Q: The target is a glutaredoxin-like protein from Pleosporomycetidae, and the binder is an antibody Fv. Residues are numbered sequentially along each chain, with H: for heavy and L: for light.
Target sequence: MFRASSRLLQSRITFFTRSPCSLCDTAKTAVQNVRKERNFDYEEINVMGPGQEKWRDVYEFDTPVIHVDKASETSTSSAKLMHRFNETQVKKLLDEVEST
Starting Fv, the first baseline: VH: QVQLQQSAAELARPGASVKMSCKASGYDFTDDDMHWVKQRPGQGLEWIGYILPSNGQTEYNQNFKDKTTLTADKSSSTAYMQLNSLTSEDSAVYYCARRNPGRRFSYWGQGTLVTVSA VL: DIVLTQSPASLAVSLGQRATISCRASESADKREGSQINWFQQTPGQPPKLLIYGTSNLESGVPARFSGSGSGTDFSLNIHPMEEDDTAMYFCQQIDYAHATFGGGTKLEIK

The predicted pose of the binder on its target:
């Protein structure tokens, strides 16, 4: 149940959102519920916010999006879920990233 | 220089299956959804579904859920669509299309013609 | 499910005049931004070509005589001035969180 992992190699979830966005609200709940069971670093980016032009250019109409990474940097090549996803899918993606 | 190259036309009998391909080049295949669209001769466009190649995530038009399977192979930058239990209603051109940022479908494959004849 | 209704089904327009094609959505698919509509041109034997995205944005390389407008459930494509190369089928498309729906199409010809 509890996974043994190094905190120096902790998985990271970057959550790309905007407001208003009902699917983003649902997805955020799913990610936060997974966070109750799993350890990962978490960052939330409002793609419509100031200084987020790079992410707005790619995700403005695709939110919610999550990236799962083992490093602090993230890119469009990261492991990701988009549009609609649930807790099971988030856990599966975490497992896949952590096993590599 | 984005290109989507689709596999050759298919001739099949009723009840058979066909699997067609869409090879992407000129962009990172894992960045964007790949969509599939059906067009019967002289008719409009029907959305089939998409696959997100980064993780295999799929969603389907309900009318195609039992008819189609979408897969992707990241190492070859190739998306696949399999059609099962073919009938004459499946005779159509099938397009792949990249949904690039901004909800745009700027890039389409040339289409794969499937002909189902009894 | 969202249904997109295009009208007219067929339209003939004199060279140099305005062609207007309508697309009506049965309901708004994305209430946070309102409905967003893409427009495509298709000539026989070719894949669809994107003209307009996000209701009113001109795709790169598309002539400025094409324009899109609308909001809510009512959208239109305008072509002015009409040219010979504009003879084609035209389709609207709505995208709701990656799900797509196409209108039935409009055949546009020179009168």
Are the structures and outcomes measured?

A: No. A structure prediction model computes both the complexes and how well they bind; no assay stands behind them.

Q: Take H:L52Y, in CDR-H2. Does the mutant gain or lose affinity for the target compared with the baseline?

A: It is predicted to lose affinity. In the baseline, H:L52 lies against the target's K80 and M82, on a strand. For the tyrosine, the model settles on no clear placement, so its contacts can't be read. A likely reason is size: a bulky, polar-tipped ring replaces a compact greasy side chain. The baseline stays as it was.

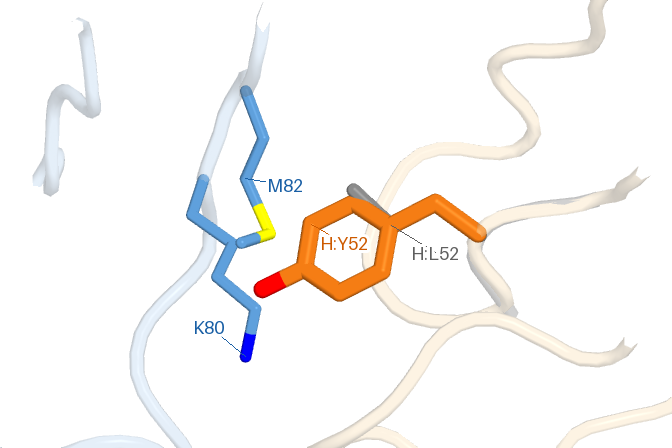
H:L52Y laid onto the earlier design's pose, with the old side chain gray, the new one orange and the target's K80 and M82 blue. Only one of the repeated predictions is pictured each time, with dashes for its possible hydrogen bonds; only those that persist from model to model count as bonds in the text.

Q: Could L:E33R, in CDR-L1, cost the binder some of its grip on the target?

A: Yes, the grip is predicted to loosen. L:E33 sits against the target's R18, an acid beside a base. Arginine reverses that charge, and the model can't place the mutant's loop with confidence. Repulsion between two positive charges probably contributes, especially as L:R32 next door is already close to R18. The edit is dropped.

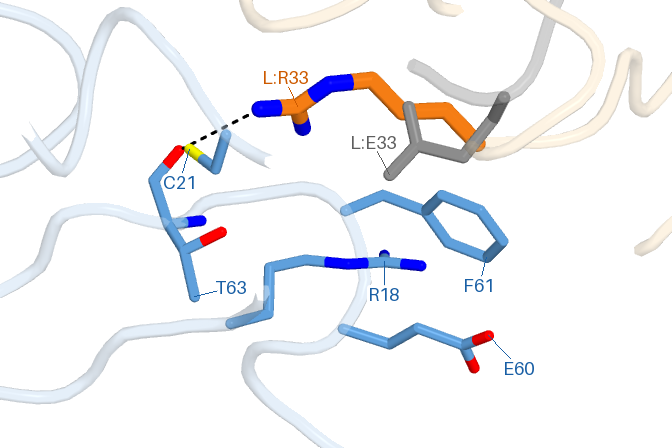
Close-up of L:E33R with the target's R18, C21, E60, F61 and T63.

Q: Three CDR-H2 edits come together next: H:S54Y, H:N55T and H:E59D. Should this combination be avoided?

A: Yes, predicted binding drops. In the baseline, H:N55 uses its side chain to hydrogen-bond the backbone of the target's K80, H:E59 forms a salt bridge with R84, and H:S54 only grazes S78 and K80. None of the three replacements gets a trustworthy position. Aspartate keeps the acid but is shorter, which may weaken its reach to R84; still, the trial can't say which edit does the harm. The baseline is unchanged.

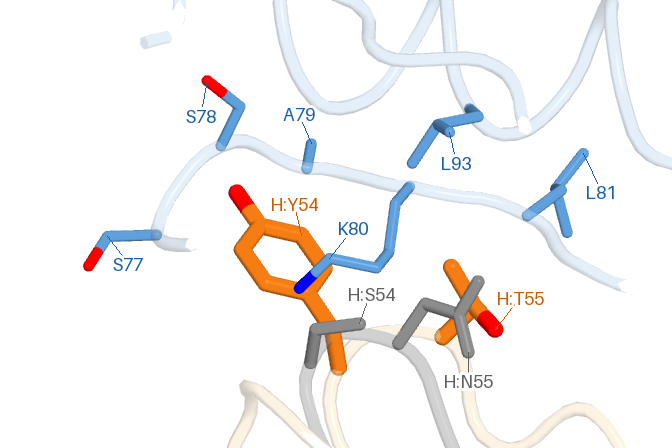
Close-up of H:S54Y and H:N55T with the target's S77, S78, A79, K80, L81 and L93.

Q: Now H:R103P in CDR-H3, with L:R32Y and L:G34E in CDR-L1. Is this mutant an upgrade over the baseline for binding?

A: Yes, it's a predicted upgrade, and all three edits carry forward. L:R32 had its positive charge near the target's R18. L:Y32 instead rests on R18, C21 and F61 and hydrogen-bonds T63. L:G34 had no lasting contact; L:E34 forms a salt bridge with R18 and touches F61, though it also sits near the acidic E60. H:P103 keeps the contact with F61 but gives up a hydrogen bond to its backbone. Replacing positive charge with an aromatic and an acid near R18 plausibly helps, but the edits' shares can't be separated.

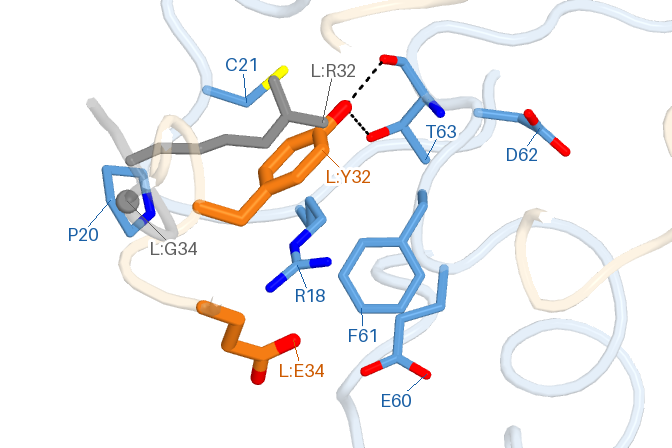
Close-up of L:R32Y and L:G34E with the target's R18, P20, C21, E60, F61, D62 and T63.

Q: On that new baseline, try H:D31L in CDR-H1, H:Y50N in CDR-H2 and L:K31Y in CDR-L1. Does the mutant hold on to the target more tightly?

A: Seemingly not; its grip is predicted to loosen. H:D31 hydrogen-bonds the target's T76, and its backbone bonds K80. Leucine still touches T76 but makes neither bond, as expected of a side chain with no polar group. H:N50 loses the tyrosine's contact with H83. L:Y31 does gain L23 and a hydrogen bond to R84, yet the combination falls short. Which loss weighs most is unresolved, and none of the edits is kept.

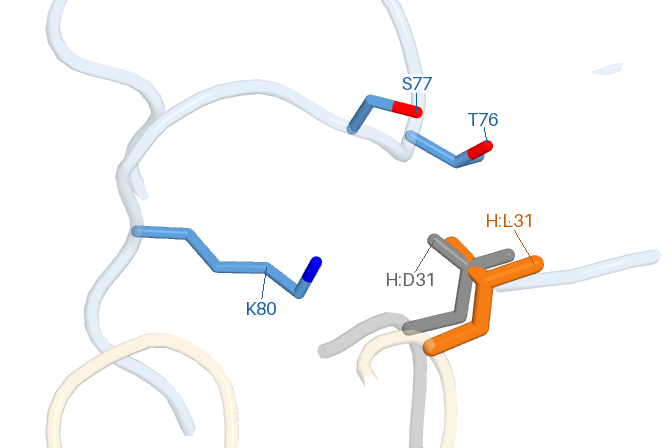
Close-up of H:D31L with the target's T76, S77 and K80.

Q: Next, H:L52M in CDR-H2 is paired with L:Y32W in CDR-L1. Does this mutant gain or lose affinity compared with the baseline?

A: It is predicted to lose affinity. H:M52 keeps the target's M82 and picks up H83, but lets go of K80. L:W32 still covers R18, C21 and F61, but both of the tyrosine's hydrogen bonds to T63 disappear. Tryptophan is aromatic but lacks tyrosine's hydroxyl, a plausible part of the cost. Since the edits come as a pair, neither can be blamed alone. The baseline stands.

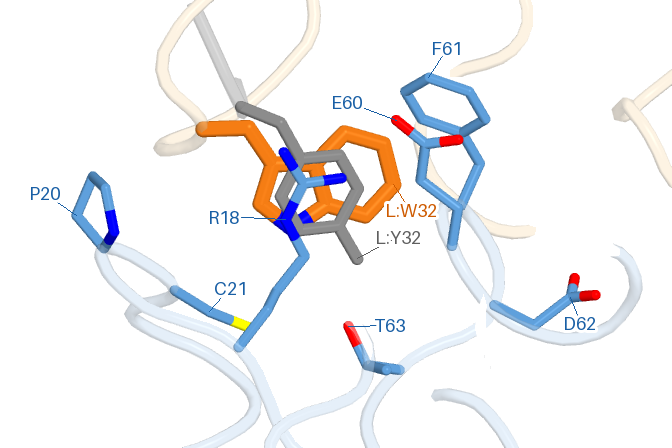
Close-up of L:Y32W with the target's R18, P20, C21, E60, F61, D62 and T63.

Q: Could H:L52F in CDR-H2, together with H:G102S in CDR-H3, cost the binder some of its grip?

A: Yes, and the predicted loss is large. H:L52 touches the target's K80 and M82, while H:G102 just brushes F61. The model is unsure where either new side chain goes. Phenylalanine is greasy like leucine but larger and flatter, so poor fit is a reasonable suspicion; the serine may also contribute. Neither edit is carried forward.

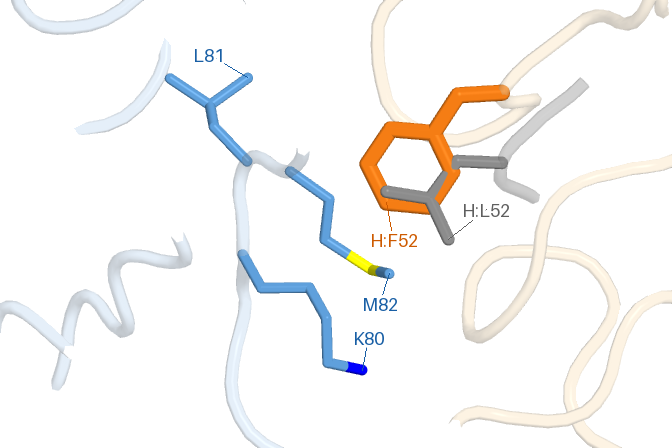
Close-up of H:L52F with the target's K80, L81 and M82.

Q: Should H:D31N, a single edit in CDR-H1, be avoided?

A: Yes, predicted binding drops. H:D31 hydrogen-bonds the target's T76, and its backbone bonds K80. H:N31 still touches T76 and finds other hydrogen bonds, to K80 and to the backbone of S77, but H:T30 loses its backbone bond to K80. Asparagine is nearly the same size as aspartate but uncharged, so the missing negative charge near a lysine may be what counts. The baseline keeps H:D31.

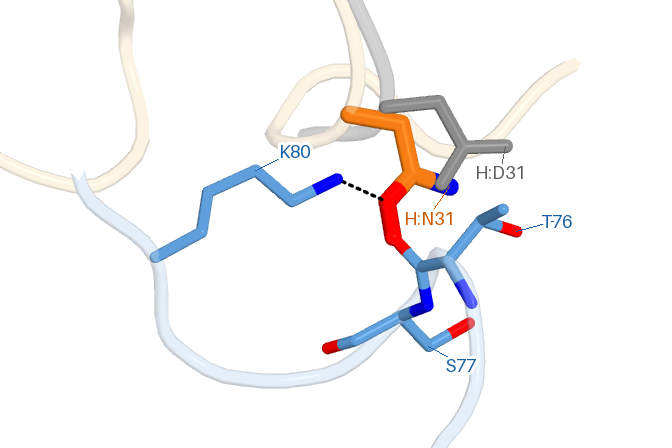
Close-up of H:D31N with the target's T76, S77 and K80.

Q: Is H:P101N, in CDR-H3, an upgrade over the baseline for binding?

A: No, it's a predicted downgrade, and a large one. H:P101 sits against the target's V58, on a helix. The asparagine has no dependable modelled position. A polar amide is a poor match for a greasy valine, which may explain part of the fall. H:P101 stays.

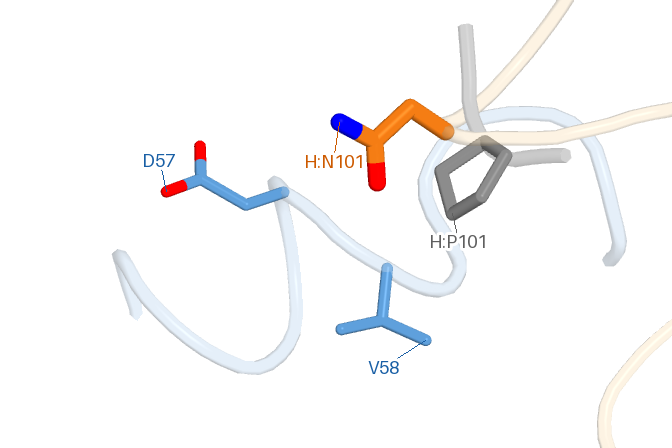
Close-up of H:P101N with the target's D57 and V58.

Q: Does the H:T30E mutant, changed in CDR-H1, hold on to the target more tightly?

A: Seemingly not; its grip is predicted to loosen. The backbone of H:T30 hydrogen-bonds the target's K80, and with glutamate that bond is gone. The longer, charged side chain finds no lasting partner of its own, so its bulk may simply disturb the loop. The edit is set aside.

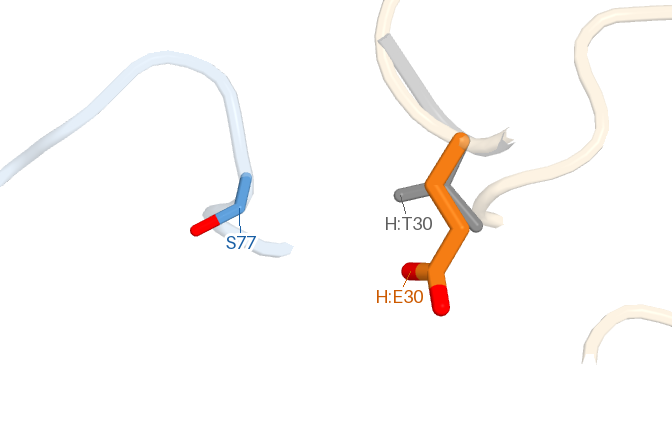
Close-up of H:T30E with the target's S77.

Q: Three more together: H:P101F in CDR-H3, with L:E34D and L:Q36L in CDR-L1. Does the mutant gain or lose affinity compared with the baseline?

A: It is predicted to lose affinity. H:F101 still meets the target's V58, and L:L36 still meets F61, as the proline and glutamine did. L:D34 keeps the salt bridge with R18 but no longer touches F61, perhaps because aspartate is shorter. That one lost contact is a thin explanation, and the trial doesn't separate the edits. The baseline remains.

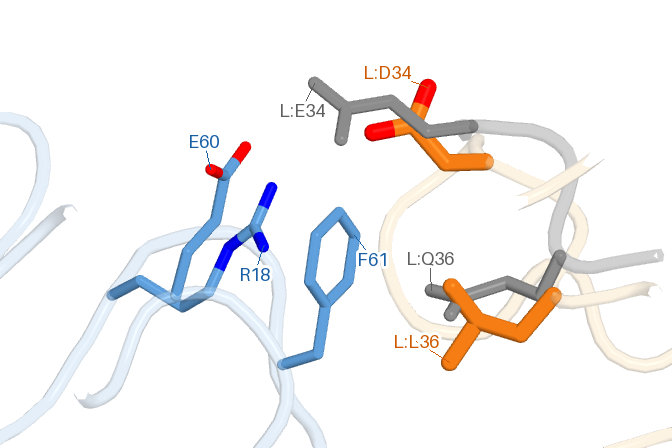
Close-up of L:E34D and L:Q36L with the target's R18, E60 and F61.

Q: Could H:N55S in CDR-H2, with L:H99I in CDR-L3, cost the binder some of its grip?

A: No, the grip is predicted to tighten, by a large margin. Both edits join the baseline. H:S55 keeps the hydrogen bond to the backbone of the target's K80 and also touches L93. L:I99 gives up the histidine's hydrogen bond to R84. Elsewhere, L:Y97 reaches F61 and D62, while H:D33 and H:Y50 let go of H83. Serine's small size may help it settle near L93, but the mixed contacts don't account for so large a gain, nor show which edit brings it.

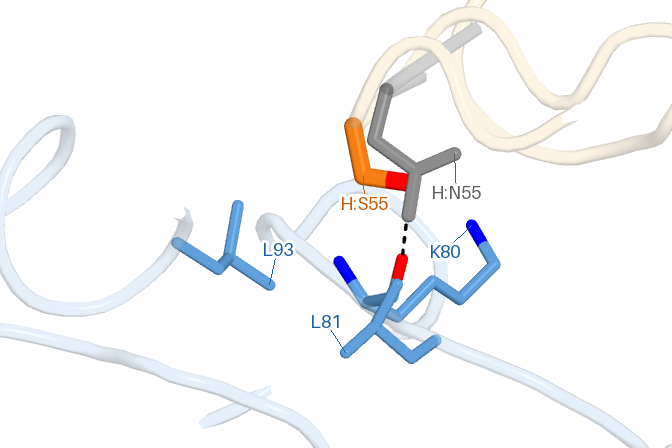
Close-up of H:N55S with the target's K80, L81 and L93.

Q: From this baseline, should H:S54A in CDR-H2 be avoided?

A: Yes, predicted binding drops. H:S54 lightly touches the target's S78, A79 and K80; alanine makes a firmer contact with K80. But H:E59 loses its salt bridge with R84, H:S55 loses L93, and H:D31 loses a bond to the backbone of S77. Those outweigh regained contacts with H83, it seems. Removing the hydroxyl makes the spot less polar, a possible cause. Serine stays.

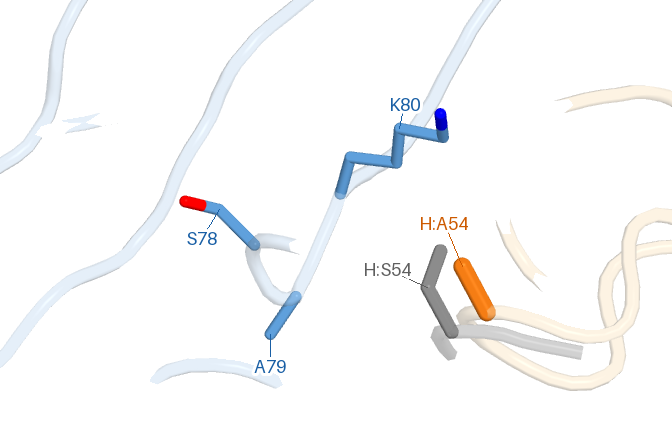
Close-up of H:S54A with the target's S78, A79 and K80.

Q: Is H:L52S, also in CDR-H2, an upgrade over the baseline for binding?

A: No, it's a predicted downgrade. Leucine's contacts with the target's K80 and M82 vanish, and serine makes no lasting ones. L:Y97 also lets go of F61 and D62. Serine is probably too small and polar to fill leucine's place. The baseline is unchanged.

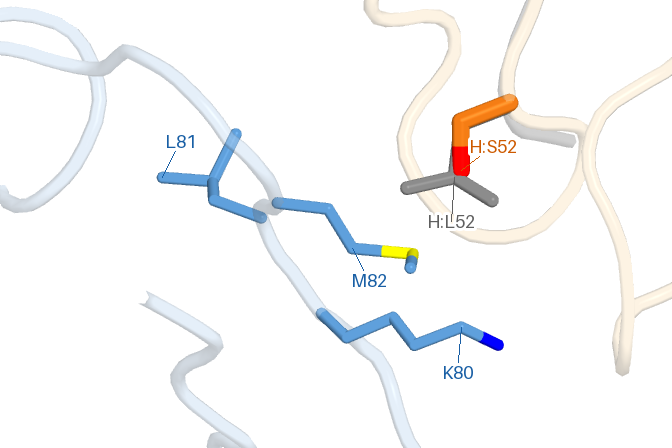
Close-up of H:L52S with the target's K80, L81 and M82.

Q: Does the H:D33E mutant, changed in CDR-H1, hold on to the target more tightly?

A: Seemingly yes, by prediction, and the edit is carried forward. H:D33 hardly reaches the target's H83 in this baseline, whereas H:E33 hydrogen-bonds it. Glutamate has the same charge but a longer side chain, which likely helps it get there. As a single edit, the predicted gain belongs to it alone.

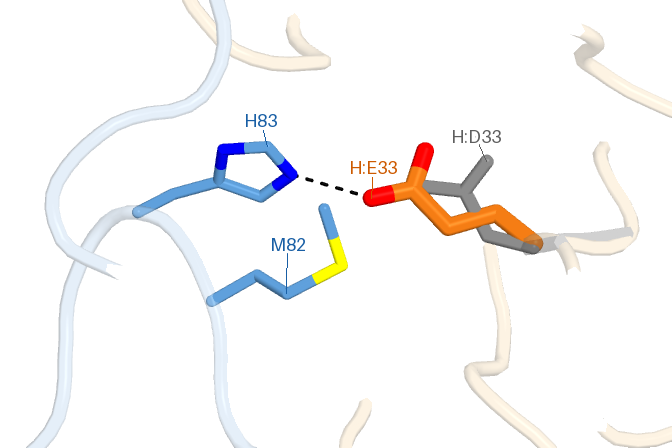
Close-up of H:D33E with the target's M82 and H83.

Q: Next come H:G102K in CDR-H3, L:A29V in CDR-L1 and L:A98S in CDR-L3. Does the mutant gain or lose affinity compared with the baseline?

A: Neither; predicted affinity is about the same, so the baseline stays. H:K102 forms a salt bridge with the target's E60, and L:S98 hydrogen-bonds H83. L:V29, like the alanine, touches nothing steadily. Against that, H:E59 loses its salt bridge with R84, and the backbone of L:Y97 loses its bond there too. Gains and losses may cancel.

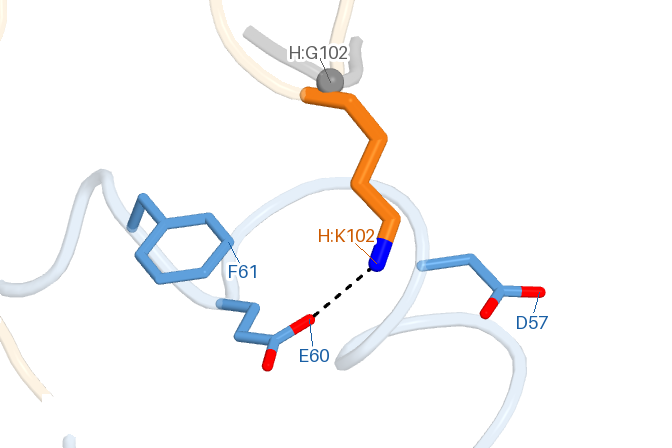
Close-up of H:G102K with the target's D57, E60 and F61.

Q: Could H:P103F in CDR-H3, L:Y32R in CDR-L1 and L:Y97L in CDR-L3 cost the binder some of its grip?

A: Yes, the grip is predicted to loosen. H:F103 keeps the target's F61 and adds H83. L:R32, however, loses the tyrosine's contact with R18 and its hydrogen bond to the backbone of P20. L:L97 keeps L23 and the backbone bond to R84 but drops F61, D62, T63 and H83. Leucine is smaller than tyrosine and has no ring, so it probably covers less; the edits' effects remain entangled. None is adopted.

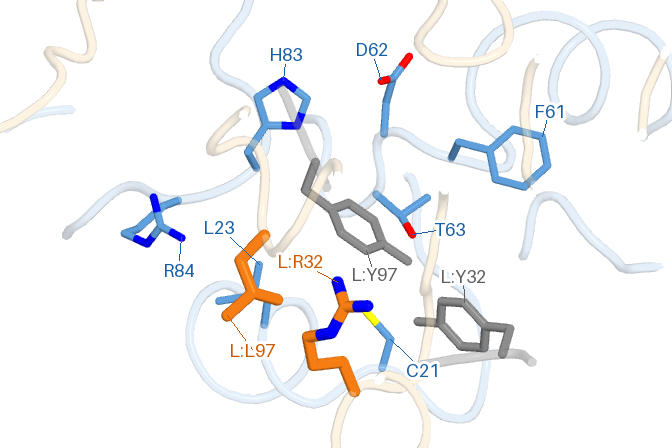
Close-up of L:Y97L and L:Y32R with the target's C21, L23, F61, D62, T63, H83 and R84.

Q: Which design is best overall?

A: The baseline that H:D33E produced. It carries H:D33E, H:N55S, H:R103P, L:R32Y, L:G34E and L:H99I, and its predicted binding is far better than the start's.
Final Fv: VH: QVQLQQSAAELARPGASVKMSCKASGYDFTDDEMHWVKQRPGQGLEWIGYILPSSGQTEYNQNFKDKTTLTADKSSSTAYMQLNSLTSEDSAVYYCARRNPGPRFSYWGQGTLVTVSA VL: DIVLTQSPASLAVSLGQRATISCRASESADKYEESQINWFQQTPGQPPKLLIYGTSNLESGVPARFSGSGSGTDFSLNIHPMEEDDTAMYFCQQIDYAIATFGGGTKLEIK

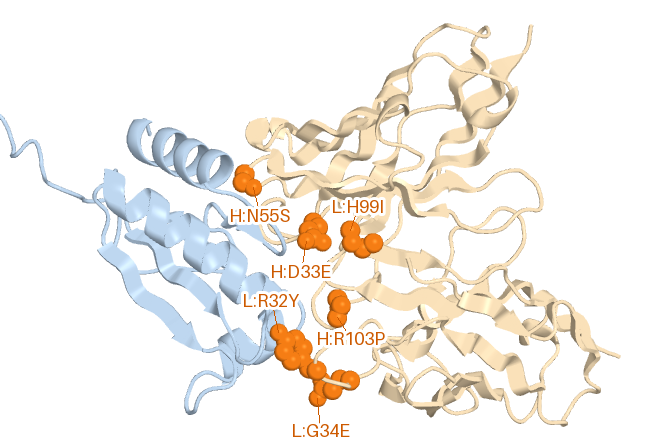
The whole final complex, target pale blue and binder pale orange, with side chains that differ from the start as orange spheres.

Q: What does this target want from a binder?

A: The predictions favor a greasy, mid-sized side chain at H:52, against K80 and M82. Leucine outranks tyrosine and serine tested alone; methionine and phenylalanine also fall short, but in combinations. Beside it, small polar serines suit H:54 and H:55, though the case for H:55 rests on paired edits.

In CDR-H1, keep the acid at H:31 near T76 and K80, keep threonine at H:30, and use the longer acid at H:33 to reach H83. In CDR-H3, keep proline at H:101 against V58; asparagine there is predicted to be very costly.

Around R18 and F61, the predictions favor tyrosine at L:32 and acids at L:33 and L:34, and advise against arginine at L:33. The support for L:32 and L:34 comes only from combined edits. L:Y97 looks valuable for its broad contact from L23 to H83, and H:E59 for its salt bridge with R84, but neither position is tested alone.

Above all, avoid adding positive charge near R18, putting polar groups against V58, or swapping H:L52 for something bulkier or smaller.